Fitting a helical minibinder to a flavodoxin domain

The site on this flavodoxin domain-containing protein from Eubacteriales poses a problem of mixed chemistry. One helix offers an oily face of leucine, methionine and phenylalanine, a glycine-rich loop offers mostly backbone, and another helix carries polar groups and charges of both signs. A binder has to cover the nonpolar surface without leaving charges stripped of water or pressed against their own kind.

The target sequence is: MKENIMKSIILYGSKYGTTKQYAEEFSRRTGIKVHSYTEVKNLSEYDTVIYFGSLYAGGVTGLPKTAKRLAGDGTQRLVIITVGLASPADKANADHIKESIRKQIPADIFQKADIMHLRGGIDYQKLHVTHRLMMKLFYNQLKKQPEQARSAETQAIIDTYNQTVNFVDFDSLTPVAELLHLL

The starting binder, 92 residues long, is: DEEYLSKEEAIEIVEIIFKIFMKGIEKIAEKSGSEDIRNILMYVVFELLEEILELIEEEDDDDDDDDTEYSQEPVIEIVKKHFKKMAKYLQQ

In silico complex, binder last:
């Protein structure tokens, strides 16, 4: 009985560390192997790709490259789990993230993808010096936007700058696991 | 002596590159009226800066390379690559 064997992989693109934490915990709970998106160049053998990506600089880290590595014949399931600093319970935030994903990947992939949003954290004391420089540049640019024009993620980056915040909640992985059981 | 870029000088060049690109992006975003275009272009710029900064990155386990010469040729190729990405997004 081999015709129902489903091959799944967990991939992550992490900038702050908390996306990796979510991906590794999901791997521990499910037994599905986990890798950084940079370690796996060919995804064609997998029926389901579960992608955890940090919200960073107006997009989802590593998502365009991961989408390009799919077989492109529409046979694979892509589940995109974003990890951001703003609350995913905010519907305007969730809608804004979804629109960002629409712009990053081909329309046929976007229309079939399942998308979920988690909340992570950042610890500036643990950032590598080059990434800390990047966050300084990003923060200074974002502050120039009028407050009423800022996305929720923009405002969250401003509010958490140079701080340690942790909104990681592994119970938020339960709906992700439930989604995968629907198939 | 002055034929080499120090780590601090290379970081200053990255900050200058960032400022130049952000000025261009803001002008494009104002002309188009599109927040989506600004966000996509910012993502590309941050990928560009990250690649440049990785060229000058120093690990605790590595040799002291404060005196190491930083060639400008890989930086130019990174910038060209990301200009092409931006052009593709703008052609939509």
């Amino acid at each position: 009985m081999k015709e129902n064997i489903m091959k799944s992989i967990i991939l992550y693109g992490s900038k702050y560390g908390t996306t990796k934490q979510y991906a590794e915990e999901f791997s521990r709970r499910t037994g599905i192997k986990v890798h950084s998106y940079t370690e796996v160049k060919n995804l064609s053998e997998y029926d389901t790709v579960i992608y955890f990506g940090s919200l960073y600089a107006g997009g989802v880290t590593g998502l365009p490259k991961t989408a390009k590595r799919l077989a492109g014949d529409g046979t694979q399931r892509l589940v995109i789990i974003t990890v951001g600093l703003a609350s995913p319970a905010d519907k305007a935030n969730a809608d804004h993230i979804k629109e960002s994903i629409r712009k990053q990947i081909p329309a046929d992939i976007f229309q079939k993808a399942d998308i979920m949003h988690l909340r992570g954290g950042i610890d500036y004391q643990k950032l590598h010096v080059t990434h800390r420089l990047m966050m300084k540049l990003f923060y200074n640019q974002l502050k120039k936007q009028p407050e009423q024009a800022r996305s929720a993620e923009t405002q969250a980056i401003i509010d958490t700058y140079n701080q340690t915040v942790n909104f990681v909640d592994f119970d938020s992985l339960t709906p992700v696991a439930e989604l995968l059981h629907l198939l | 002596d002055e034929e080499y870029l120090s780590k601090e000088e290379a970081i200053e060049i990255v900050e200058i590159i960032f400022k130049i690109f952000m000025k261009g992006i803001e002008k494009i975003a104002e002309k188009s009226g599109s927040e989506d275009i600004r966000n996509i272009l910012m993502y590309v710029v941050f990928e560009l800066l990250e690649e440049i900064l990785e060229l000058i990155e120093e690990e605790d386990d590595d040799d002291d390379d404060d005196d190491t010469e930083y060639s400008q040729e890989p930086v130019i190729e990174i910038v060209k690559k990301h200009f092409k990405k931006m052009a593709k997004y703008l052609q939509q």

In this design, binder helix 1 lies along target Leu133, Leu137 and Gln141, while helix 2 runs from target Lys103 past the glycine-rich loop to Met134 and Thr130. Each mutant is made from the best design so far, called the baseline, and compared with it. Structures and outcomes alike are computed rather than measured, reflecting a model's assessment of each interface.

R38K is predicted to bind about as tightly as the starting design. Arg38, on binder helix 2, only grazes target Gln145, and lysine finds no lasting partner. The charge is conserved and little contact is at stake, which may explain the indifference. Arginine stays.

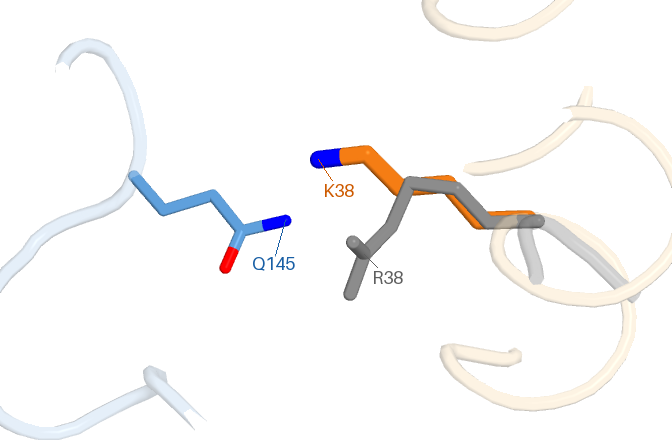
R38K is shown with the old side chain in gray, the new one in orange and target Gln145 in blue. Each close-up shows one of several predicted models, with close polar atoms joined by dashes; some don't hold up in repeat predictions, and the text doesn't count them.

E58Q leaves predicted binding essentially unchanged. Neither glutamate nor its neutral amide keeps in touch with the target from this helix 2 position, and the replacement is set aside.

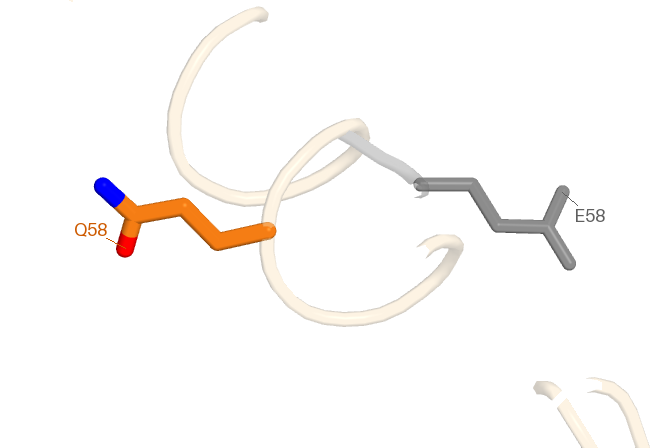
E58Q is shown with the old binder laid onto the new pose and no target residue near enough to draw.

M22F + F46M scores level with the baseline. On helix 1, phenylalanine takes over the contact of Met22 with target Gln141. On helix 2, methionine lies against target Tyr56, Ala57, Met134 and Phe138, just as Phe46 does. Elsewhere, binder Ile11 leaves target Leu133, and binder Lys81 approaches the like charge of target Lys65. The exchanged nonpolar side chains seem to cover similar ground, although opposing effects could cancel. Neither is kept.

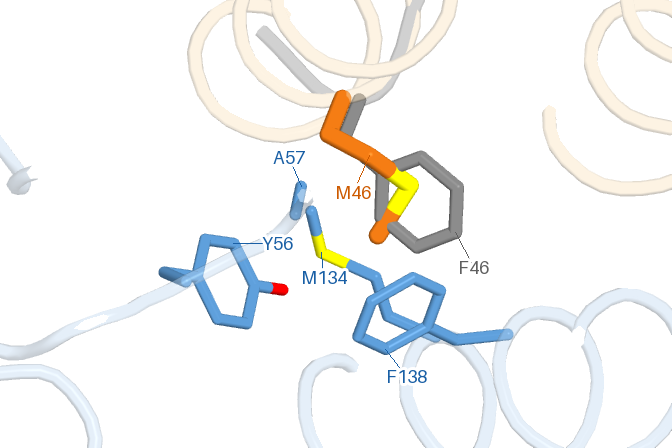
F46M is shown with target Tyr56, Ala57, Met134 and Phe138.

Y89Q makes no appreciable difference to predicted binding. Tyr89, on binder helix 3, merely brushes target Lys103, and glutamine has no persistent contact. Binder Phe46 trades target Tyr56 for Leu137 and Gln141, among other rearrangements that bring no net benefit. The starting design remains the baseline.

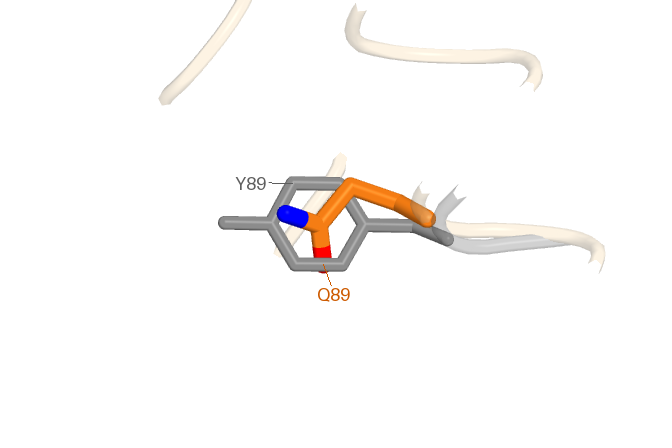
Y89Q is shown with the old binder superimposed on the new pose and no target residue within drawing range.

D36I is predicted to bind more tightly. Asp36, on binder helix 2, rests against target Lys103 but also holds its negative charge close to target Glu99. Isoleucine packs against both, and binder Asn39 gains a contact with target Gly58. The likely benefit is relief of repulsion, together with a nonpolar surface that suits the methylene groups of glutamate and lysine, which are charged only at their tips. D36I enters the baseline.

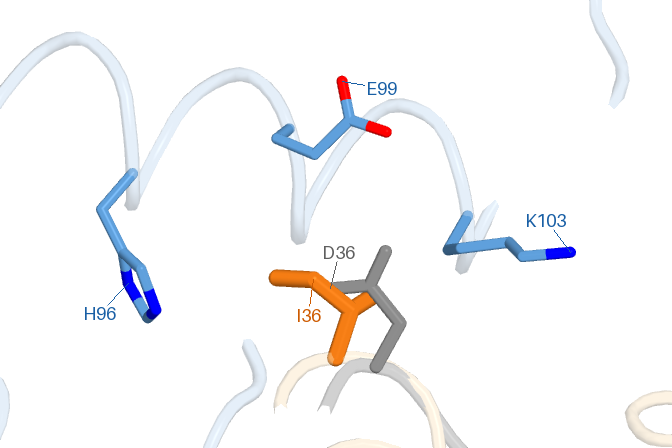
D36I is shown with target His96, Glu99 and Lys103.

With E15L, predicted binding matches that of the new baseline. Glu15 on binder helix 1 touches target Leu133, whereas leucine meets Leu137. Binder Phe46 also reaches that residue, and binder Ile40 picks up target Ser100. A leucine beside an oily helix looks chemically apt, but the new contacts yield no evident advantage, and Glu15 stays.

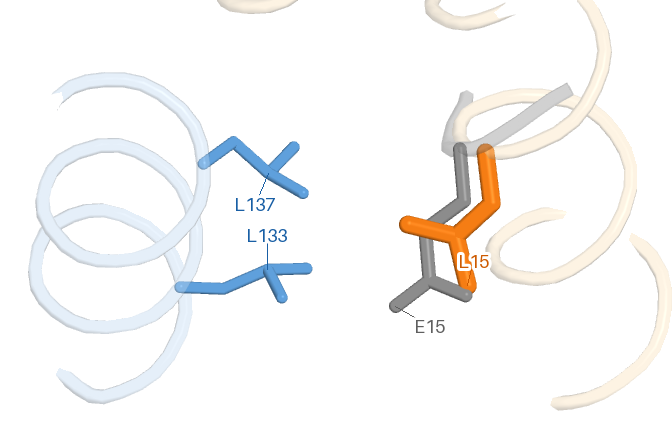
E15L is shown with target Leu133 and Leu137.

F46W scores above the baseline. Tryptophan retains the contacts of phenylalanine with target Tyr56, Ala57, Met134 and Phe138 and extends to Met135, while binder Phe18 now meets target Phe138. The broader indole ring probably fills the space between the target's loop and helix more completely, where flexible methionines can mould to an aromatic face. The gain comes despite the loss of a salt bridge between binder Glu50 and target Lys15. F46W is carried forward.

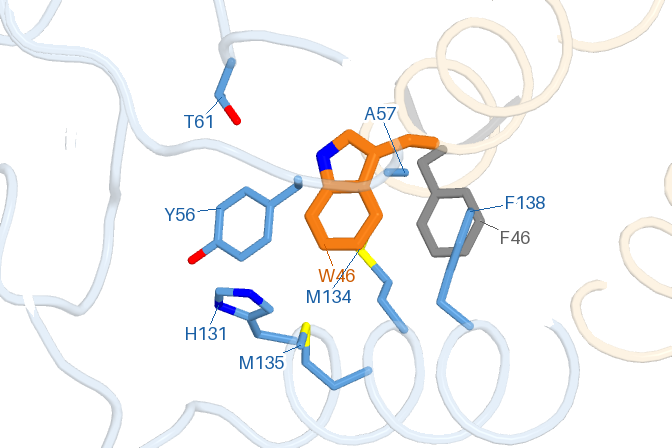
F46W is shown with target Tyr56, Ala57, Thr61, His131, Met134, Met135 and Phe138.

I40D + E50M is predicted to bind more weakly. Both replacements lie on helix 2. Aspartate turns the packing of Ile40 against target Lys103 into a salt bridge, and methionine keeps the contact of Glu50 with target Met134 while adding Thr61. Binder Leu49 also reaches target Phe138, but the binder as a whole shifts its seat. The salt bridge may fail to repay the cost of dehydrating aspartate, although the effects of the two replacements cannot be separated. Both are dropped.

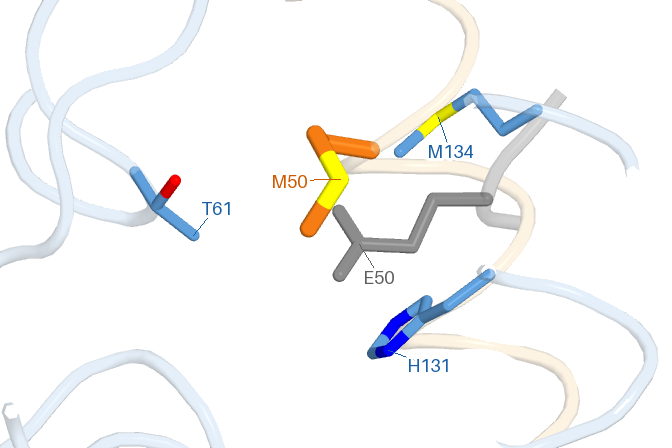
E50M is shown with target Thr61, His131 and Met134.

For V14I + Y43W, predicted binding is weaker. Val14 on binder helix 1 has only a glancing contact with target Leu133, which isoleucine does not sustain. Tyr43 on helix 2 now lies over target Gly59, Val60 and Pro64 and hydrogen-bonds to the Val60 backbone. Tryptophan keeps Gly59 and Pro64 but loses its hold on Val60, and a salt bridge from binder Glu51 to target Lys65 disappears. A poor fit of the bulkier ring on the loop is plausible, though the pair does not isolate it. The baseline stands.

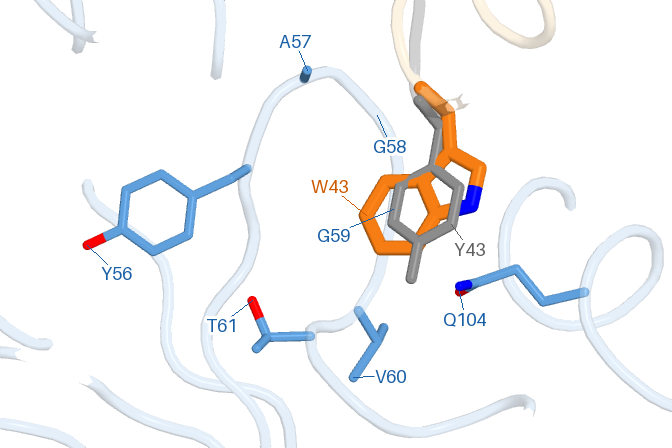
Y43W is shown with target Tyr56 through Thr61 and Gln104.

K80E scores on a par with the baseline. Neither side chain engages the target from this helix 3 position, so even a reversal of charge appears to pass unnoticed. Lysine is retained.

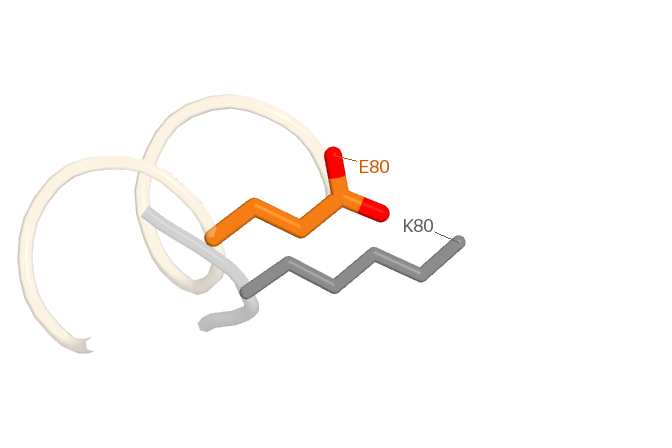
K80E is shown with no target residue close enough to draw.

Predicted binding is stronger with I56V. Neither isoleucine nor the smaller valine makes a lasting target contact from this helix 2 position, and the salt bridge between binder Glu51 and target Lys65 is lost. The contacts do not explain the gain, and altered packing within the binder is only a conjecture. I56V joins D36I and F46W in the baseline.

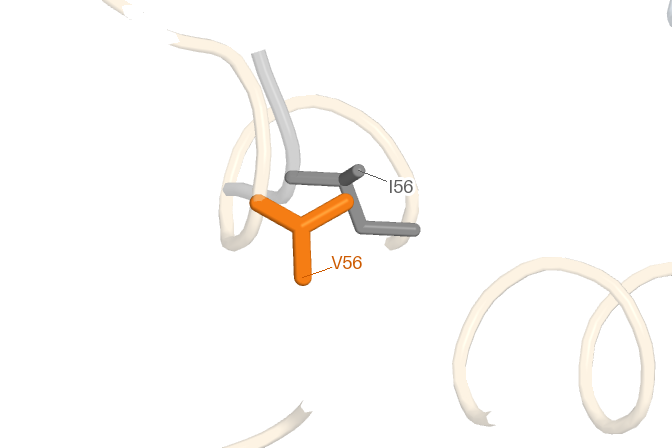
I56V is shown with no target residue within drawing range.

Y43F is predicted to bind about as well as this baseline. Binder Tyr43 covers target Gly59, Val60, Thr61 and Pro64 and hydrogen-bonds to the backbone of Val60 and Gly62. Phenylalanine gives up those bonds and exchanges Pro64 for Tyr56. The bonds therefore seem to add little on balance, perhaps because water serves the same groups equally well. The baseline keeps tyrosine.

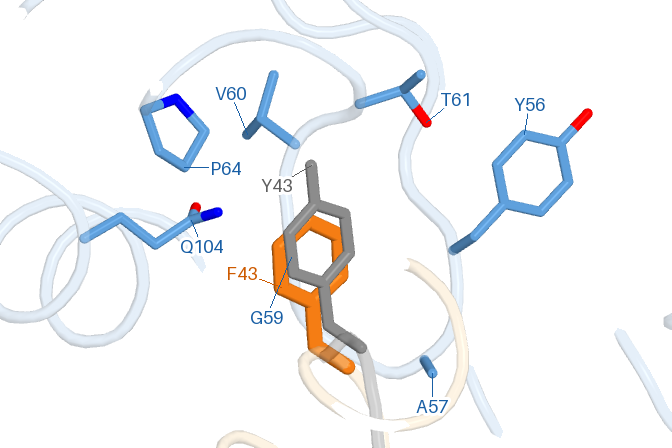
Y43F is shown with target Tyr56, Ala57, Gly59, Val60, Thr61, Pro64 and Gln104.

V45M scores below the baseline. Val45 on binder helix 2 sits against target Phe138, whereas methionine only skims the ring, and nearby binder Met42 loses target Leu142. The longer chain apparently disturbs a fit that compact valine allows, so more nonpolar surface need not mean better packing. Valine stays.

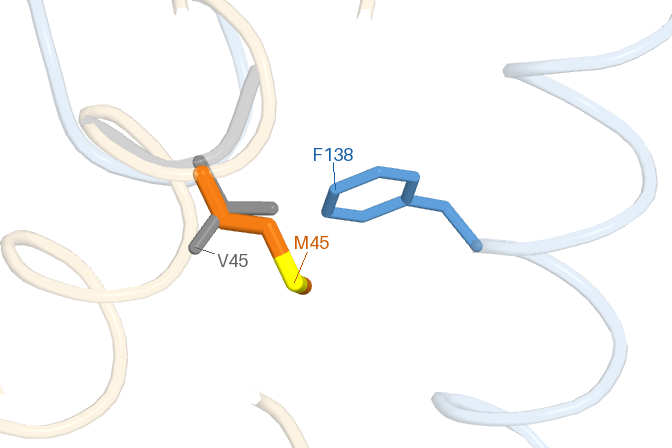
V45M is shown with target Phe138.

N39D + Y43F is predicted to bind more tightly. On helix 2, aspartate preserves the hydrogen bond of Asn39 to target His96. Binder Phe43 again forgoes the backbone bonds and now spreads over target Gly58, Gly59, Val60, Thr61 and Gln104. Nearby, binder Glu35 meets target Ala149, and binder Arg38 packs against and hydrogen-bonds to target Gln145. Since Y43F alone is neutral on the same baseline, the gain points to N39D, either by itself or in concert with phenylalanine. A carboxylate may be the stronger acceptor for histidine. Both replacements are carried forward.

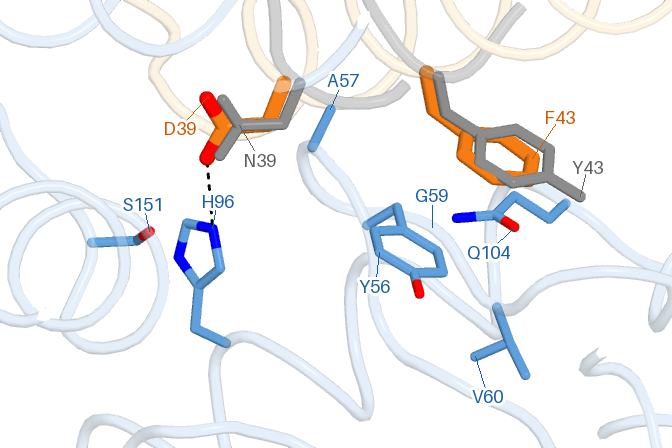
N39D + Y43F is shown with target Tyr56, Ala57, Gly59, Val60, His96, Gln104 and Ser151.

E73Q leaves predicted binding much as it is. This helix 3 position has no stable partner on the target with or without its charge, and the replacement is not adopted.

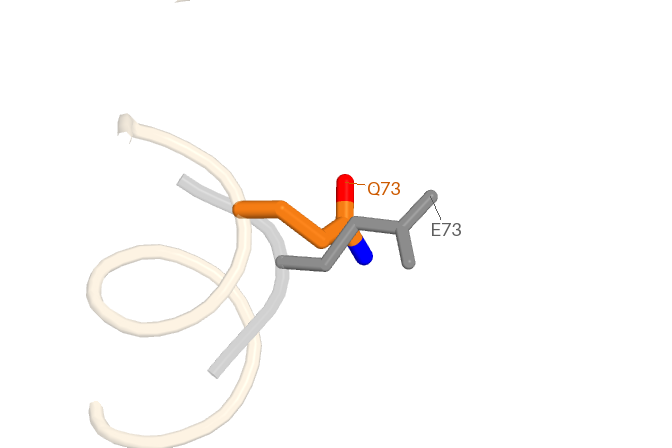
E73Q is shown with no target residue near enough to draw.

F43V + Y89T is predicted to bind more weakly. Valine retains target Gly59 and Thr61 but loses the ring's contacts with Gly58, Val60 and Gln104. Binder Tyr89, which in this baseline also leans on target Gln104, gives way to a threonine with no lasting contact, and binder Met22 parts from target Phe138. New contacts with the loop from binder Asp39, Trp46 and Glu47 do not compensate. Lost aromatic coverage is a reasonable explanation, but either replacement could be responsible, and neither is kept.

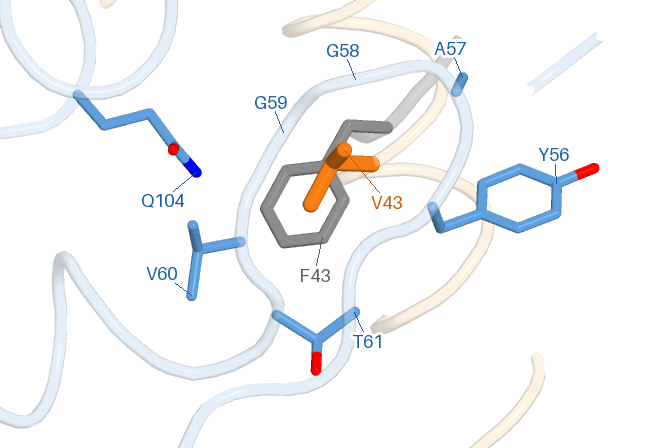
F43V is shown with target Tyr56 through Thr61 and Gln104.

The best design is thus D36I + N39D + Y43F + F46W + I56V. It is predicted to bind far more tightly than the starting design, and its interface is modelled with confidence.

Its sequence is: DEEYLSKEEAIEIVEIIFKIFMKGIEKIAEKSGSEIIRDILMFVVWELLEEILELVEEEDDDDDDDDTEYSQEPVIEIVKKHFKKMAKYLQQ

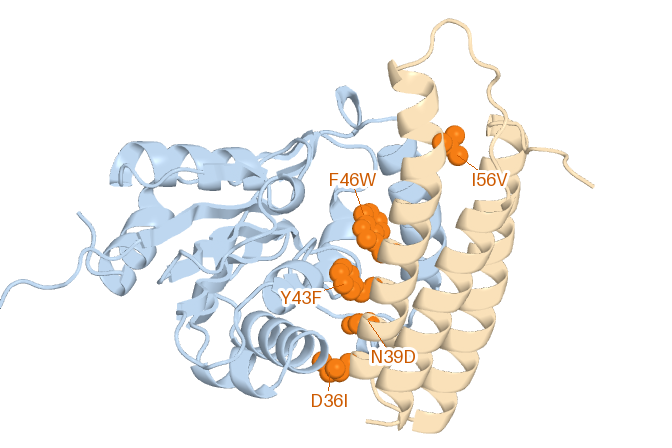
The whole final complex is shown with the target in pale blue, the binder in pale orange and the side chains that differ from the start as orange spheres.

The predictions favor a binder whose helix 2 carries most of the interface. Position 46 does best with a large aromatic side chain, tryptophan, set among target Tyr56, His131, Met134, Met135 and Phe138. Around it, binder Met42, a compact Val45, Leu49 and Leu53 cover the oily target helix, helped by Phe18 and Met22 from helix 1. Over the glycine-rich loop, a six-membered ring suits binder position 43, and its hydroxyl is dispensable. Against the polar helix, the favored arrangement is isoleucine at binder positions 36 and 40, beside target Lys103, with Asp39 bonded to target His96. Polar links complete the modelled interface, from binder Glu26, Arg38, Glu54 and Glu57 to target Gln141, Gln145, Lys15 and Thr130 respectively. Valine is preferred at binder position 56 for reasons the contacts do not reveal.

The predictions argue against a negative charge at binder position 36, next to target Glu99, and against a long side chain at position 45. With less certainty, because the evidence comes from paired replacements, they also discourage tryptophan or valine at position 43 and the combination of aspartate at 40 with methionine at 50. Changes of charge at binder positions 58, 73 and 80, which lie off the interface, offer no predicted benefit.